Computed interface of a nanobody with a RelE/ParE-family toxin, followed through successive side-chain replacements

The target was a type II toxin-antitoxin system toxin of the RelE/ParE family, a group of bacterial proteins normally held in check by partner antitoxins. The binder was a nanobody, whose three loops, CDR1 to CDR3, supplied most of the interface. Nothing here was measured: the structures are models, and each reported effect rests on how a structure prediction model scored the interface. Both chains are numbered sequentially from the first residue shown, so the nanobody numbers follow no antibody scheme.

Target sequence: MICLSDFMAYSLKYNEKAKQEIKKHCKKNKEMEKVIRRKLRQIIENPFYFKPLRKPMQNLRRVHILKSFVLVYSIQEKDKTVTVELFKHHDEVYKF
Starting nanobody sequence: EVQLVESGGGLVQAGGSLRLSCVASGIDIGYNLMAWYRQPPGNERDWVATILSGNINYADSVKGRFTVSRDNAKNTLYLQMNSLEPEDTATYYCWDMGNNIWGQGTLVTVSS

Predicted complex (target, then binder):
């Protein structure tokens, strides 16, 4: 029996525009809110789990939300902080 | 339509400083993955720095000498270049990575 809850506990911060975009879309779509909350919990528990962007942006990581949206976050190891940097529709981002 | 216009390049002596500007239209530079690249004469474009929101990263060759900043009111990205070396000679480009749009570039020449 393996407990993973005690590894790499991180606090969560938001870019203000990303926060606004998430609130806006979640207001219209409760399924999206549930998915985002689940993904953020996964990220906080292990920020290195999801795929990094291609170099030279490998300090950023991305997560797909409901097939059509992308959430990008960064990790501040010294502060044990994850920052949600971007939340956009997949069509609004170049392939990372 | 997204447009990026770089300016501020010129001739500077080694050890000198320049500040480059990238004025954007059609995007919010505060909410897009933006980058500075440079192309030395006869060479490929090299990464200089990346900025997304408050997350800024630099190439090892420029760390401590170059600083990226922005002015959201002017929708302008800056590259402050200090302690310039002849190896910094290049055409500097601003890149909107989200839309894959490049500026026209601004030439920086660092003389000995």
């Amino acid at each position: 029996m393996i407990c993973l809850s005690d590894f790499m506990a991180y606090s969560l911060k938001y870019n203000e525009k990303a926060k606004q975009e998430i609130k806006k879309h979640c207001k219209k779509n409760k399924e999206m809110e549930k998915v985002i909350r689940r993904k953020l919990r996964q990220i906080i528990e292990n920020p290195f789990y999801f795929k990094p962007l291609r170099k030279p942006m490998q300090n950023l990581r991305r997560v797909h939300i409901l097939k059509s949206f992308v959430l990008v976050y960064s990790i501040q190891e010294k502060d044990k902080t994850v920052t949600v940097e971007l939340f956009k529709h997949h069509d609004e981002v170049y392939k990372f | 339509e997204v447009q990026l216009v770089e300016s501020g390049g010129g001739l500077v002596q080694a050890g000198g400083s320049l500040r480059l500007s990238c004025v954007a239209s059609g995007i919010d530079i505060g909410y897009n993955l933006m980058a500075w690249y440079r192309q030395p004469p006869g060479n490929e474009r090299d990464w200089v720095a990346t900025i997304l929101s408050g997350n800024i990263n630099y190439a090892d060759s420029v760390k401590g000498r170059f600083t990226v900043s922005r002015d959201n009111a002017k929708n302008t990205l800056y590259l402050q270049m200090n302690s310039l070396e002849p190896e910094d000679t290049a055409t500097y480009y601003c890149w909107d990575m989200g839309n894959n749009i490049w500026g026209q570039g601004t030439l920086v020449t660092v003389s000995s």

In the starting design, Tyr31 of CDR1 lay against the target's Lys17, Ala18, Glu21, Leu86 and Lys88, with its side chain hydrogen-bonded to the backbone of target Phe87 and its own backbone bonded to target Lys88. Beside it, Asn32 hydrogen-bonded to target Lys88, and Leu33 packed against target Met57 and Phe96. In CDR2, Leu52 covered target Leu60 and Glu85, Ser53 hydrogen-bonded to target Asn15 and Glu85, and Asn57 bonded to and packed on target Asn59. Met97 of CDR3 and the framework residue Trp47 rested on target Met57 and Pro56, respectively. This design was the first incumbent, the best design so far, against which each mutant was compared.

The first mutant carried Asn55→Arg/Met97→Phe/Gly98→Leu. In the incumbent, Asn55 of CDR2 lightly touched target Asn59, Leu60, Ser74, Gln76 and Glu85; Met97 packed on target Met57; and Gly98, also in CDR3, grazed target Glu92, Val93 and Tyr94. The mutant scored far below the incumbent, which was kept. The model could not place it with confidence, so no new contacts can be described. The greasy Leu98 near charged Glu92 may have contributed, but the three replacements cannot be separated.

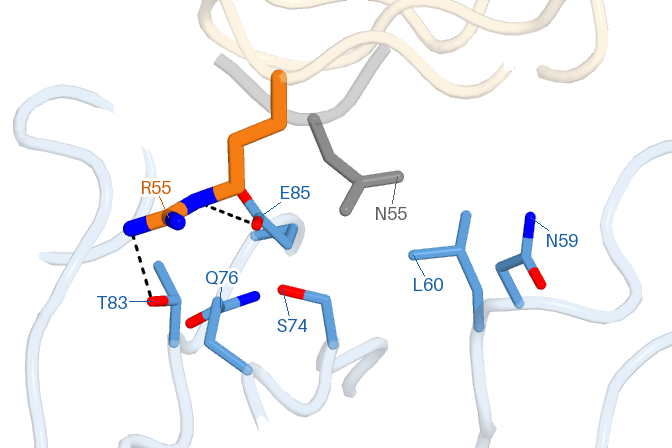
Close-up of Asn55→Arg in the triple mutant, with the old side chain in gray, the new one in orange and target residues Asn59, Leu60, Ser74, Gln76, Thr83 and Glu85 in blue. Here and below, any dashes link polar atoms that lie close in one sampled model; some don't hold up in repeat predictions, and the text doesn't count them.

Asn55→Arg was next made alone, replacing the same light CDR2 contacts. Predicted binding was weaker, and the incumbent stayed. Arg55 packed on target Gln76, and the whole pose shifted: Tyr31 lost target Ala18, Leu86 and its bond to the Phe87 backbone, but gained target Glu16 and a backbone bond to Asn15, while the backbone of Asp28 bonded to target Lys17. Arg55 formed no salt bridge here, which may be why its charge brought no benefit.

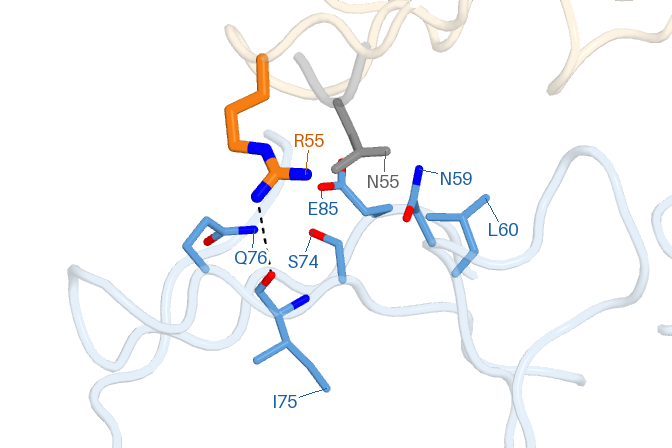
Close-up of the single replacement Asn55→Arg, with target residues Asn59, Leu60, Ser74, Ile75, Gln76 and Glu85.

Another single replacement, Leu52→Lys, changed the CDR2 residue packed on target Leu60 and Glu85. The modelled interaction became much weaker, and the incumbent was retained. No reliable placement emerged. The likely reason is that a charged side chain is a poor substitute for a greasy one against Leu60, even with Glu85 nearby.

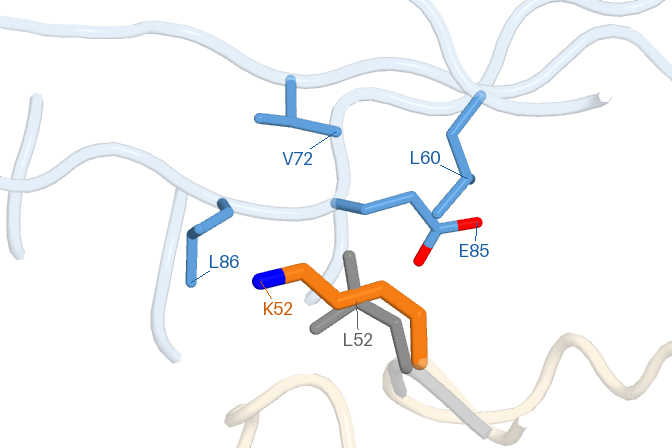
Close-up of Leu52→Lys laid onto the incumbent's pose, with target residues Leu60, Val72, Glu85 and Leu86.

The following mutant combined Tyr31→Lys/Leu52→Trp/Asn99→Thr/Asn100→Tyr. Tyr31 and Leu52 held the broad contacts already described, whereas in CDR3 Asn99 only brushed target Glu92 and Tyr94, and Asn100 had no steady contact. The mutant was expected to be a far weaker binder and was not carried forward. Its pose was too uncertain to interpret. Lys31 would bring positive charge towards target Lys17 and Lys88, a plausible but unisolated cause.

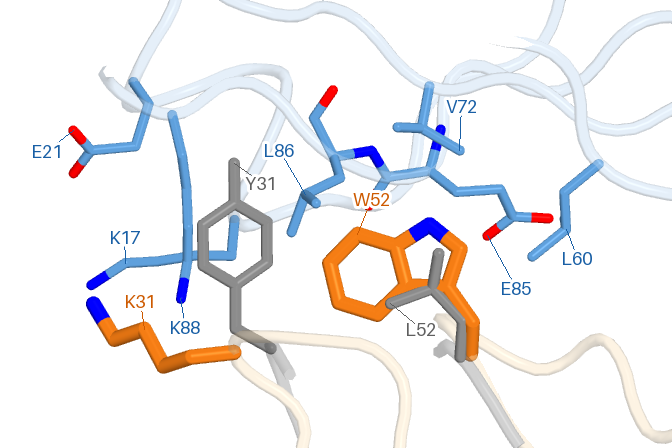
Close-up of Tyr31→Lys and Leu52→Trp laid onto the incumbent's pose, with target residues Lys17, Glu21, Leu60, Val72, Glu85, Leu86 and Lys88.

Asn99→Arg was then tested alone at the edge of CDR3, where Asn99 lightly touched target Glu92 and Tyr94. Predicted binding was essentially unchanged, and the incumbent stayed. Arg99 still made only a light contact with Glu92, so the opposite charges probably met too loosely to matter.

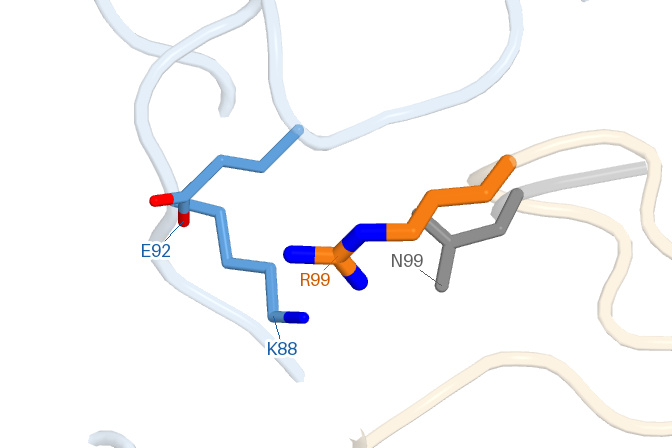
Close-up of Asn99→Arg, with target residues Lys88 and Glu92.

Tyr31→Phe/Leu52→Ala/Asn55→Asp/Met97→Ala altered all three loops. It removed the hydroxyl of Tyr31, shortened the side chains facing target Leu60 and Met57, and put a negative charge near target Glu85. The quadruple mutant scored far below the incumbent and was dropped. The model settled on no dependable pose. Lost greasy surface at positions 52 and 97 may explain part of the result.

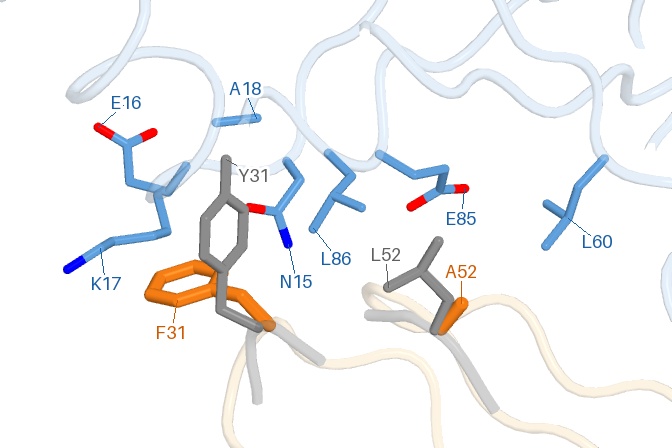
Close-up of Tyr31→Phe and Leu52→Ala laid onto the incumbent's pose, with target residues Asn15, Glu16, Lys17, Ala18, Leu60, Glu85 and Leu86.

In Thr50→Gln/Asn57→Phe/Gly98→Asp, the original Thr50 of CDR2 just reached target Pro56 and Met57, Asn57 bonded to and packed on target Asn59, and Gly98 grazed target Glu92, Val93 and Tyr94. The mutant was predicted to bind worse, leaving the incumbent in place. Gln50 bonded to target Asn59 and the Pro56 backbone, Phe57 kept only its packing on Asn59, and the backbone of Asp98 bonded to target Lys88. The pose shifted as it had with Arg55 alone. Negative Asp98 near Glu92 may have hurt, though the other two changes confound this.

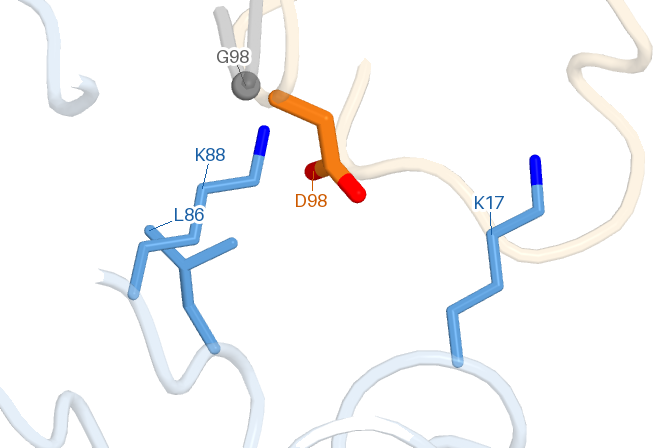
Close-up of Gly98→Asp with the incumbent laid onto the mutant's pose, with target residues Lys17, Leu86 and Lys88.

Tyr31→Lys/Thr50→Arg/Asn55→Arg/Asn100→Gly replaced the broad Tyr31 contact, two lightly touching CDR2 residues and the unengaged Asn100. Predicted binding was far weaker, and the incumbent was kept. Contacts could not be assigned with confidence. Crowding more positive charge towards a surface that includes target Lys17 and Lys88 is one possible reason.

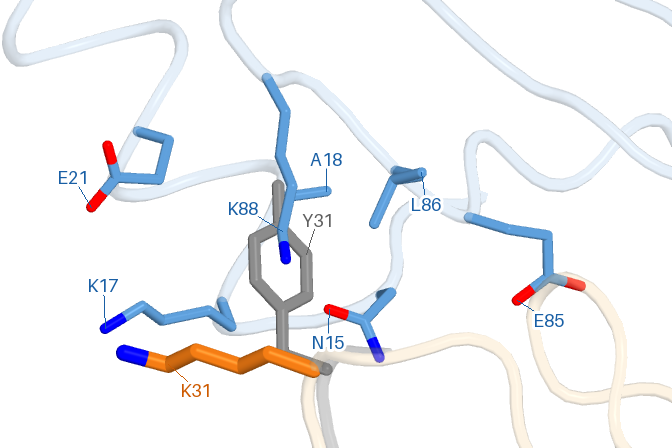
Close-up of Tyr31→Lys laid onto the incumbent's pose, with target residues Asn15, Lys17, Ala18, Glu21, Glu85, Leu86 and Lys88.

The next combination was Gly30→Leu/Asn57→Pro/Met97→Ile/Asn100→Asp. Gly30 in CDR1 lightly touched target Asn15; Asn57 and Met97 engaged target Asn59 and Met57; Asn100 was free. The modelled interaction weakened greatly, and the incumbent remained. The binding pose was unreliable. Proline cannot replace the polar side chain of Asn57, a possible contributor among four.

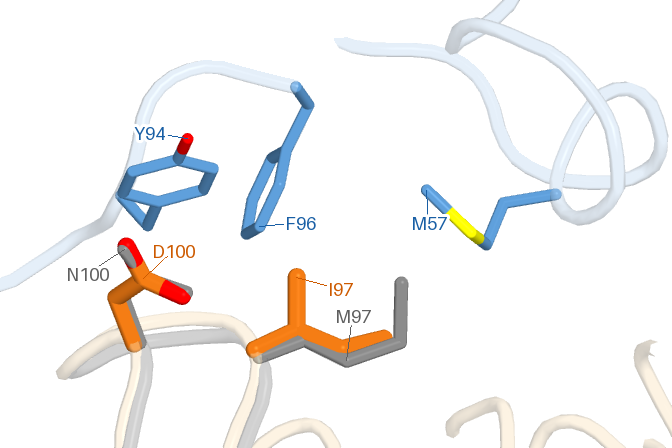
Close-up of Met97→Ile and Asn100→Asp laid onto the incumbent's pose, with target residues Met57, Tyr94 and Phe96.

Asn55→Leu, made alone, placed a greasy side chain where Asn55 had lightly met target Asn59, Leu60, Ser74, Gln76 and Glu85. It scored far below the incumbent and was not adopted. No trustworthy pose resulted. The mostly polar surroundings probably suit leucine poorly.

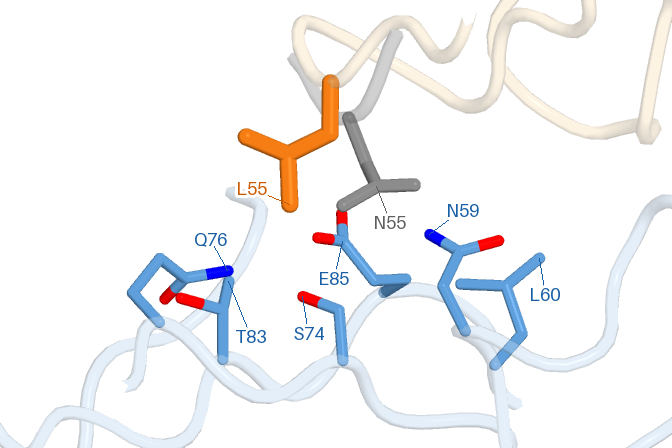
Close-up of Asn55→Leu laid onto the incumbent's pose, with target residues Asn59, Leu60, Ser74, Gln76, Thr83 and Glu85.

Asn57→Asp/Gly98→Phe/Asn100→Lys changed the residue on target Asn59, the glycine near target Glu92 to Tyr94, and the free Asn100. The triple mutant was expected to be a weaker binder, and the incumbent stood. Asp57 kept its bond to Asn59 but not its packing. Phe98 packed on target Leu86, Lys88, Val93 and Phe96, while Lys100 packed on target Lys95 and Phe96 and bonded to the Lys95 backbone. The bonds from the Tyr31 backbone and Asn32 to target Lys88 disappeared. Like charges at Lys100 and Lys95 may have offset the added contacts.

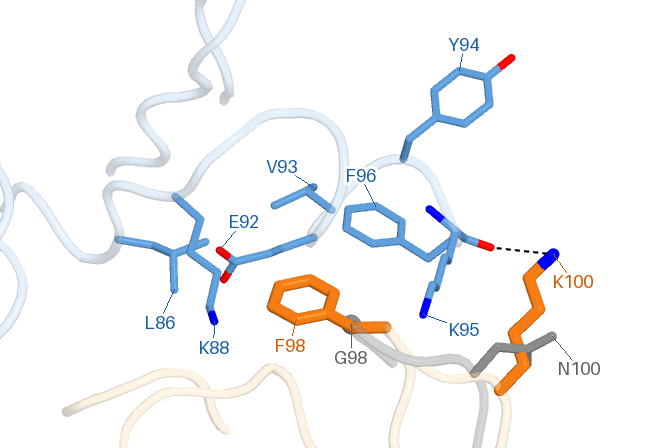
Close-up of Gly98→Phe and Asn100→Lys, with target residues Leu86, Lys88, Glu92, Val93, Tyr94, Lys95 and Phe96.

Thr50→Met/Leu52→Ile/Ser53→Gln/Asn55→Leu rebuilt much of CDR2, including Leu52 on target Leu60 and Glu85 and Ser53 with its bonds to target Asn15 and Glu85. Predicted binding fell sharply, and the incumbent was retained. The resulting placement was not credible enough to read. Leu55 had been sufficient for a large loss by itself, so it probably contributed here.

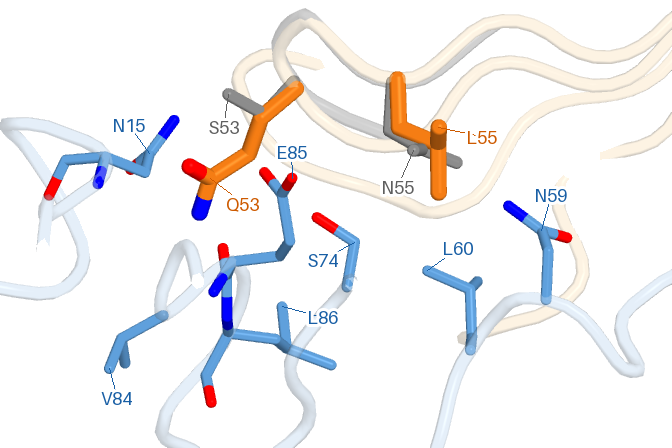
Close-up of Ser53→Gln and Asn55→Leu laid onto the incumbent's pose, with target residues Asn15, Asn59, Leu60, Ser74, Val84, Glu85 and Leu86.

Tyr31→Asn/Asn32→Met/Leu33→Met/Leu52→Tyr replaced three neighbouring CDR1 contacts and the main greasy contact of CDR2. The mutant was predicted to bind much worse and was set aside. Its pose remained unresolved. Asparagine is too small to replace the broad aromatic surface of Tyr31, although the other replacements may also have mattered.

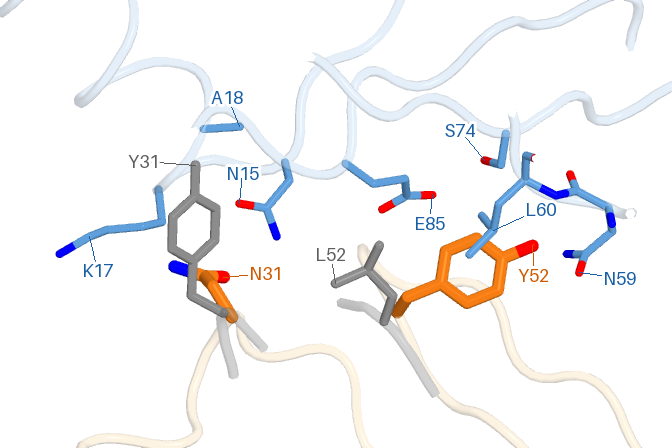
Close-up of Tyr31→Asn and Leu52→Tyr laid onto the incumbent's pose, with target residues Asn15, Lys17, Ala18, Asn59, Leu60, Ser74 and Glu85.

Gly98→Asn was a single replacement at the CDR3 position lightly touching target Glu92, Val93 and Tyr94. It was predicted to bind better and became the new incumbent. The backbone of Asn98 bonded to target Lys88, and the pose shifted as it had with Arg55 alone. Because that shift had also accompanied weaker predictions, it does not explain the gain; a polar but uncharged side chain beside Glu92 may be part of the answer.

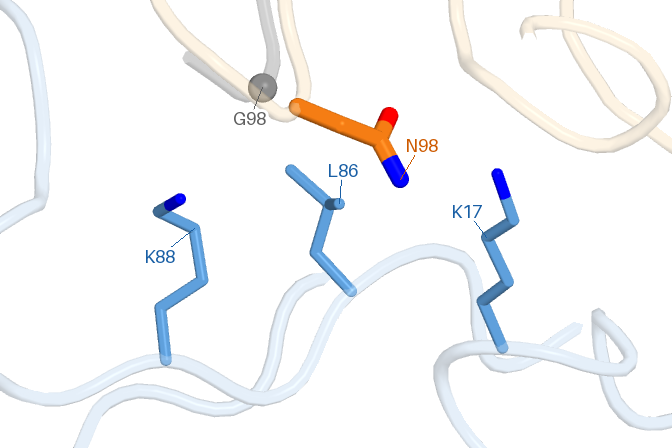
Close-up of Gly98→Asn with the previous binder laid onto the mutant's pose, with target residues Lys17, Leu86 and Lys88.

Ser53→Asn/Trp95→Gln/Met97→Phe/Asn99→Arg was built on the Asn98 design. There, Ser53 bonded to target Asn15 and Glu85, Trp95 of CDR3 packed on target Tyr94 and Phe96, Met97 packed on target Met57 and Phe96, and Asn99 was unengaged. The mutant scored above the incumbent and replaced it. Asn53 kept both side-chain partners, packed on Asn15 and bonded to the Glu85 backbone. Phe97 added target Arg54 to its packing, Arg99 lightly touched Glu92 and Tyr94, and Gln95 touched nothing steadily. Tyr31 also regained target Ala18, Leu86 and the Phe87 backbone. The aromatic surface of Phe97 may have helped, but no single replacement can be credited.

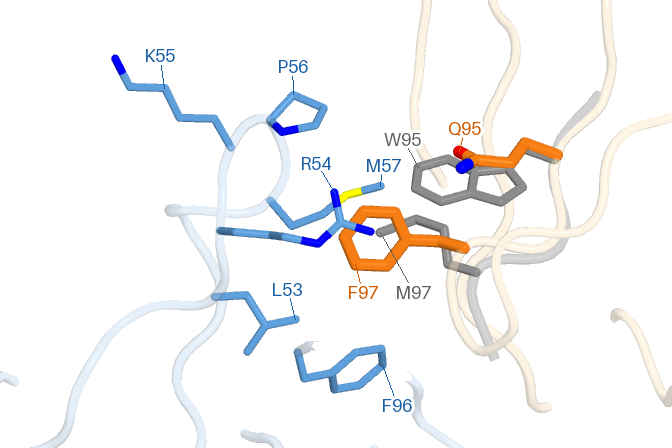
Close-up of Met97→Phe and Trp95→Gln with the previous binder laid onto the mutant's pose, with target residues Leu53, Arg54, Lys55, Pro56, Met57 and Phe96.

Gly54→Tyr/Asn55→Arg/Asn57→Arg followed in CDR2. Gly54 had no steady contact, Asn55 bonded to target Glu85, and Asn57 now only skimmed target Asn59. The modelled interaction grew stronger, and this mutant became the incumbent. Arg55 packed on target Ser74 and Gln76, bonded to Thr83 and formed a salt bridge with Glu85. Arg57 packed on and bonded to Asn59 and also bonded to the Pro56 backbone. Tyr54 remained unengaged. The long, polar arginines probably suited this surface, although the gain belongs to the set.

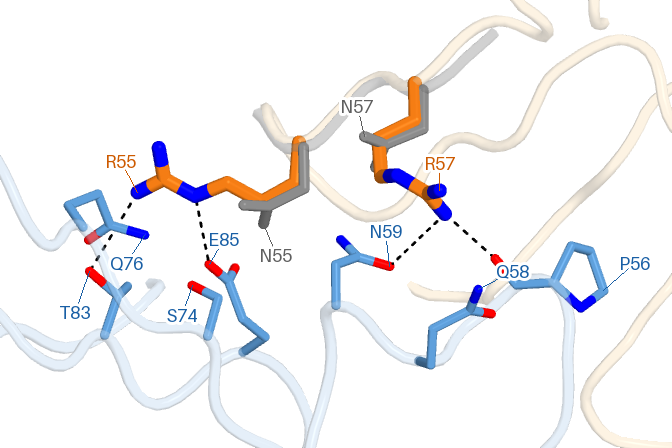
Close-up of Asn55→Arg and Asn57→Arg, with target residues Pro56, Gln58, Asn59, Ser74, Gln76, Thr83 and Glu85.

Tyr31→Gln/Asn32→Asp/Asn100→Phe returned to CDR1 and CDR3. Tyr31 again held its full set of contacts around target Lys17 and Lys88, while Asn32 skimmed target Leu86 and Lys88 and Asn100 grazed target Arg54. The mutant was expected to be a far weaker binder, so the incumbent stayed. The model offered no firm pose. Glutamine lacks the aromatic ring of Tyr31, a likely but unseparated factor.

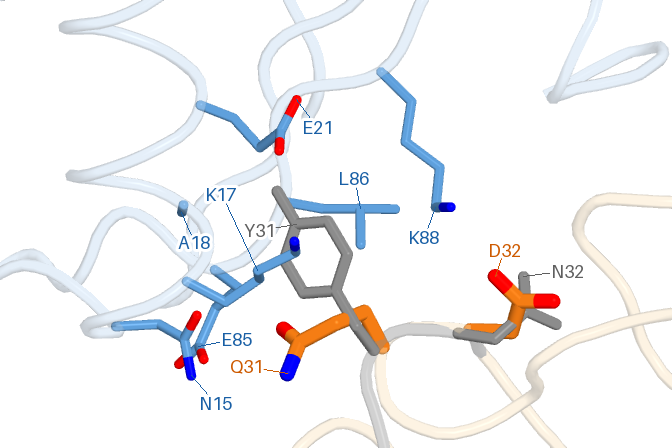
Close-up of Tyr31→Gln and Asn32→Asp laid onto the incumbent's pose, with target residues Asn15, Lys17, Ala18, Glu21, Glu85, Leu86 and Lys88.

Arg55→Asn alone reversed one recent replacement, removing the side chain that reached target Ser74, Gln76, Thr83 and Glu85. Predicted binding was about equal, and the incumbent was kept. Asn55 retained a hydrogen bond to Glu85. The earlier gain therefore probably owed more to Arg57, Tyr54 or both than to the Arg55 salt bridge.

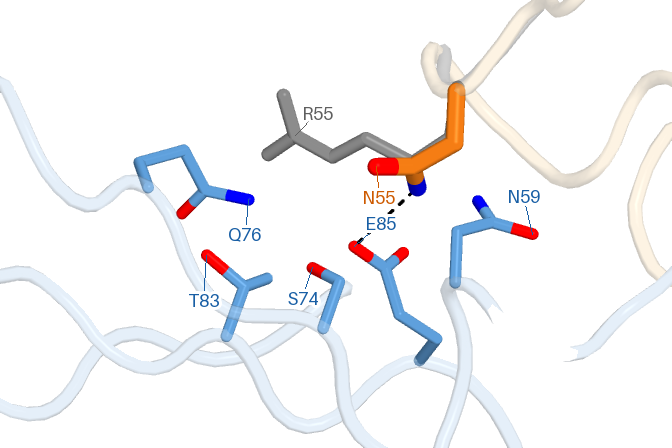
Close-up of Arg55→Asn, with target residues Asn59, Ser74, Gln76, Thr83 and Glu85.

Asn32→Asp/Ala35→Trp/Phe97→Ile changed a light contact with target Leu86 and Lys88, the small Ala35 of CDR1 near target Met57, and the aromatic residue packed on target Arg54, Met57 and Phe96. The mutant scored far below the incumbent and was rejected. Its placement was too doubtful to describe. The bulk of Trp35 may have been hard to accommodate, but the cause cannot be isolated.

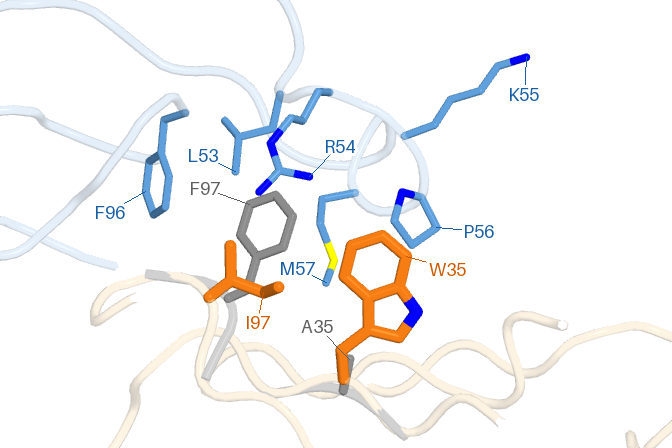
Close-up of Phe97→Ile and Ala35→Trp laid onto the incumbent's pose, with target residues Leu53, Arg54, Lys55, Pro56, Met57 and Phe96.

The best design overall was thus the one completed by Tyr54, Arg55 and Arg57, which also carried Asn53, Gln95, Phe97, Asn98 and Arg99. It was predicted to bind far better than the starting design, with a confidently modelled interface.

Best nanobody sequence: EVQLVESGGGLVQAGGSLRLSCVASGIDIGYNLMAWYRQPPGNERDWVATILNYRIRYADSVKGRFTVSRDNAKNTLYLQMNSLEPEDTATYYCQDFNRNIWGQGTLVTVSS

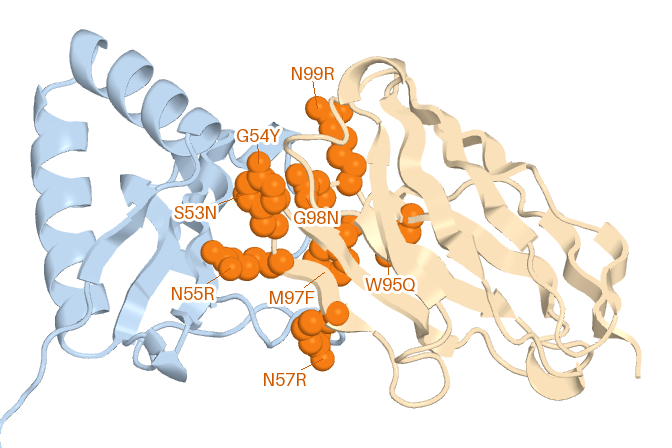
The whole complex of the best design, with the target in pale blue, the binder in pale orange and the side chains that differ from the start shown as orange spheres.

Taken together, the predictions favor a nanobody that keeps Tyr31 against the target's Lys17, Ala18, Glu21, Leu86 and Lys88. Lysine, phenylalanine, asparagine and glutamine there all appeared in much weaker mutants, though never alone. Position 52 calls for a greasy side chain on target Leu60, and leucine is the best supported: lysine alone was costly, and alanine, isoleucine, tryptophan and tyrosine appeared only in losing combinations. Position 55, near target Glu85, favors a polar residue. Leucine was strongly disfavored, while arginine was worse than asparagine in the starting design but equivalent to it in the best one. At 57, arginine reaching target Asn59 and the Pro56 backbone accompanied a gain, as did asparagine at 53 near target Asn15 and Glu85. In CDR3, asparagine at 98 has the clearest support, having helped alone, whereas leucine, aspartate and phenylalanine there came only in weaker combinations. Phenylalanine at 97 suits the patch formed by target Arg54, Met57 and Phe96, although its own share of the gain is unknown. Arginine at 99 appears optional. The main things to avoid are positive charge at position 31 near the target's lysines, charge in place of Leu52, and a greasy residue at 55.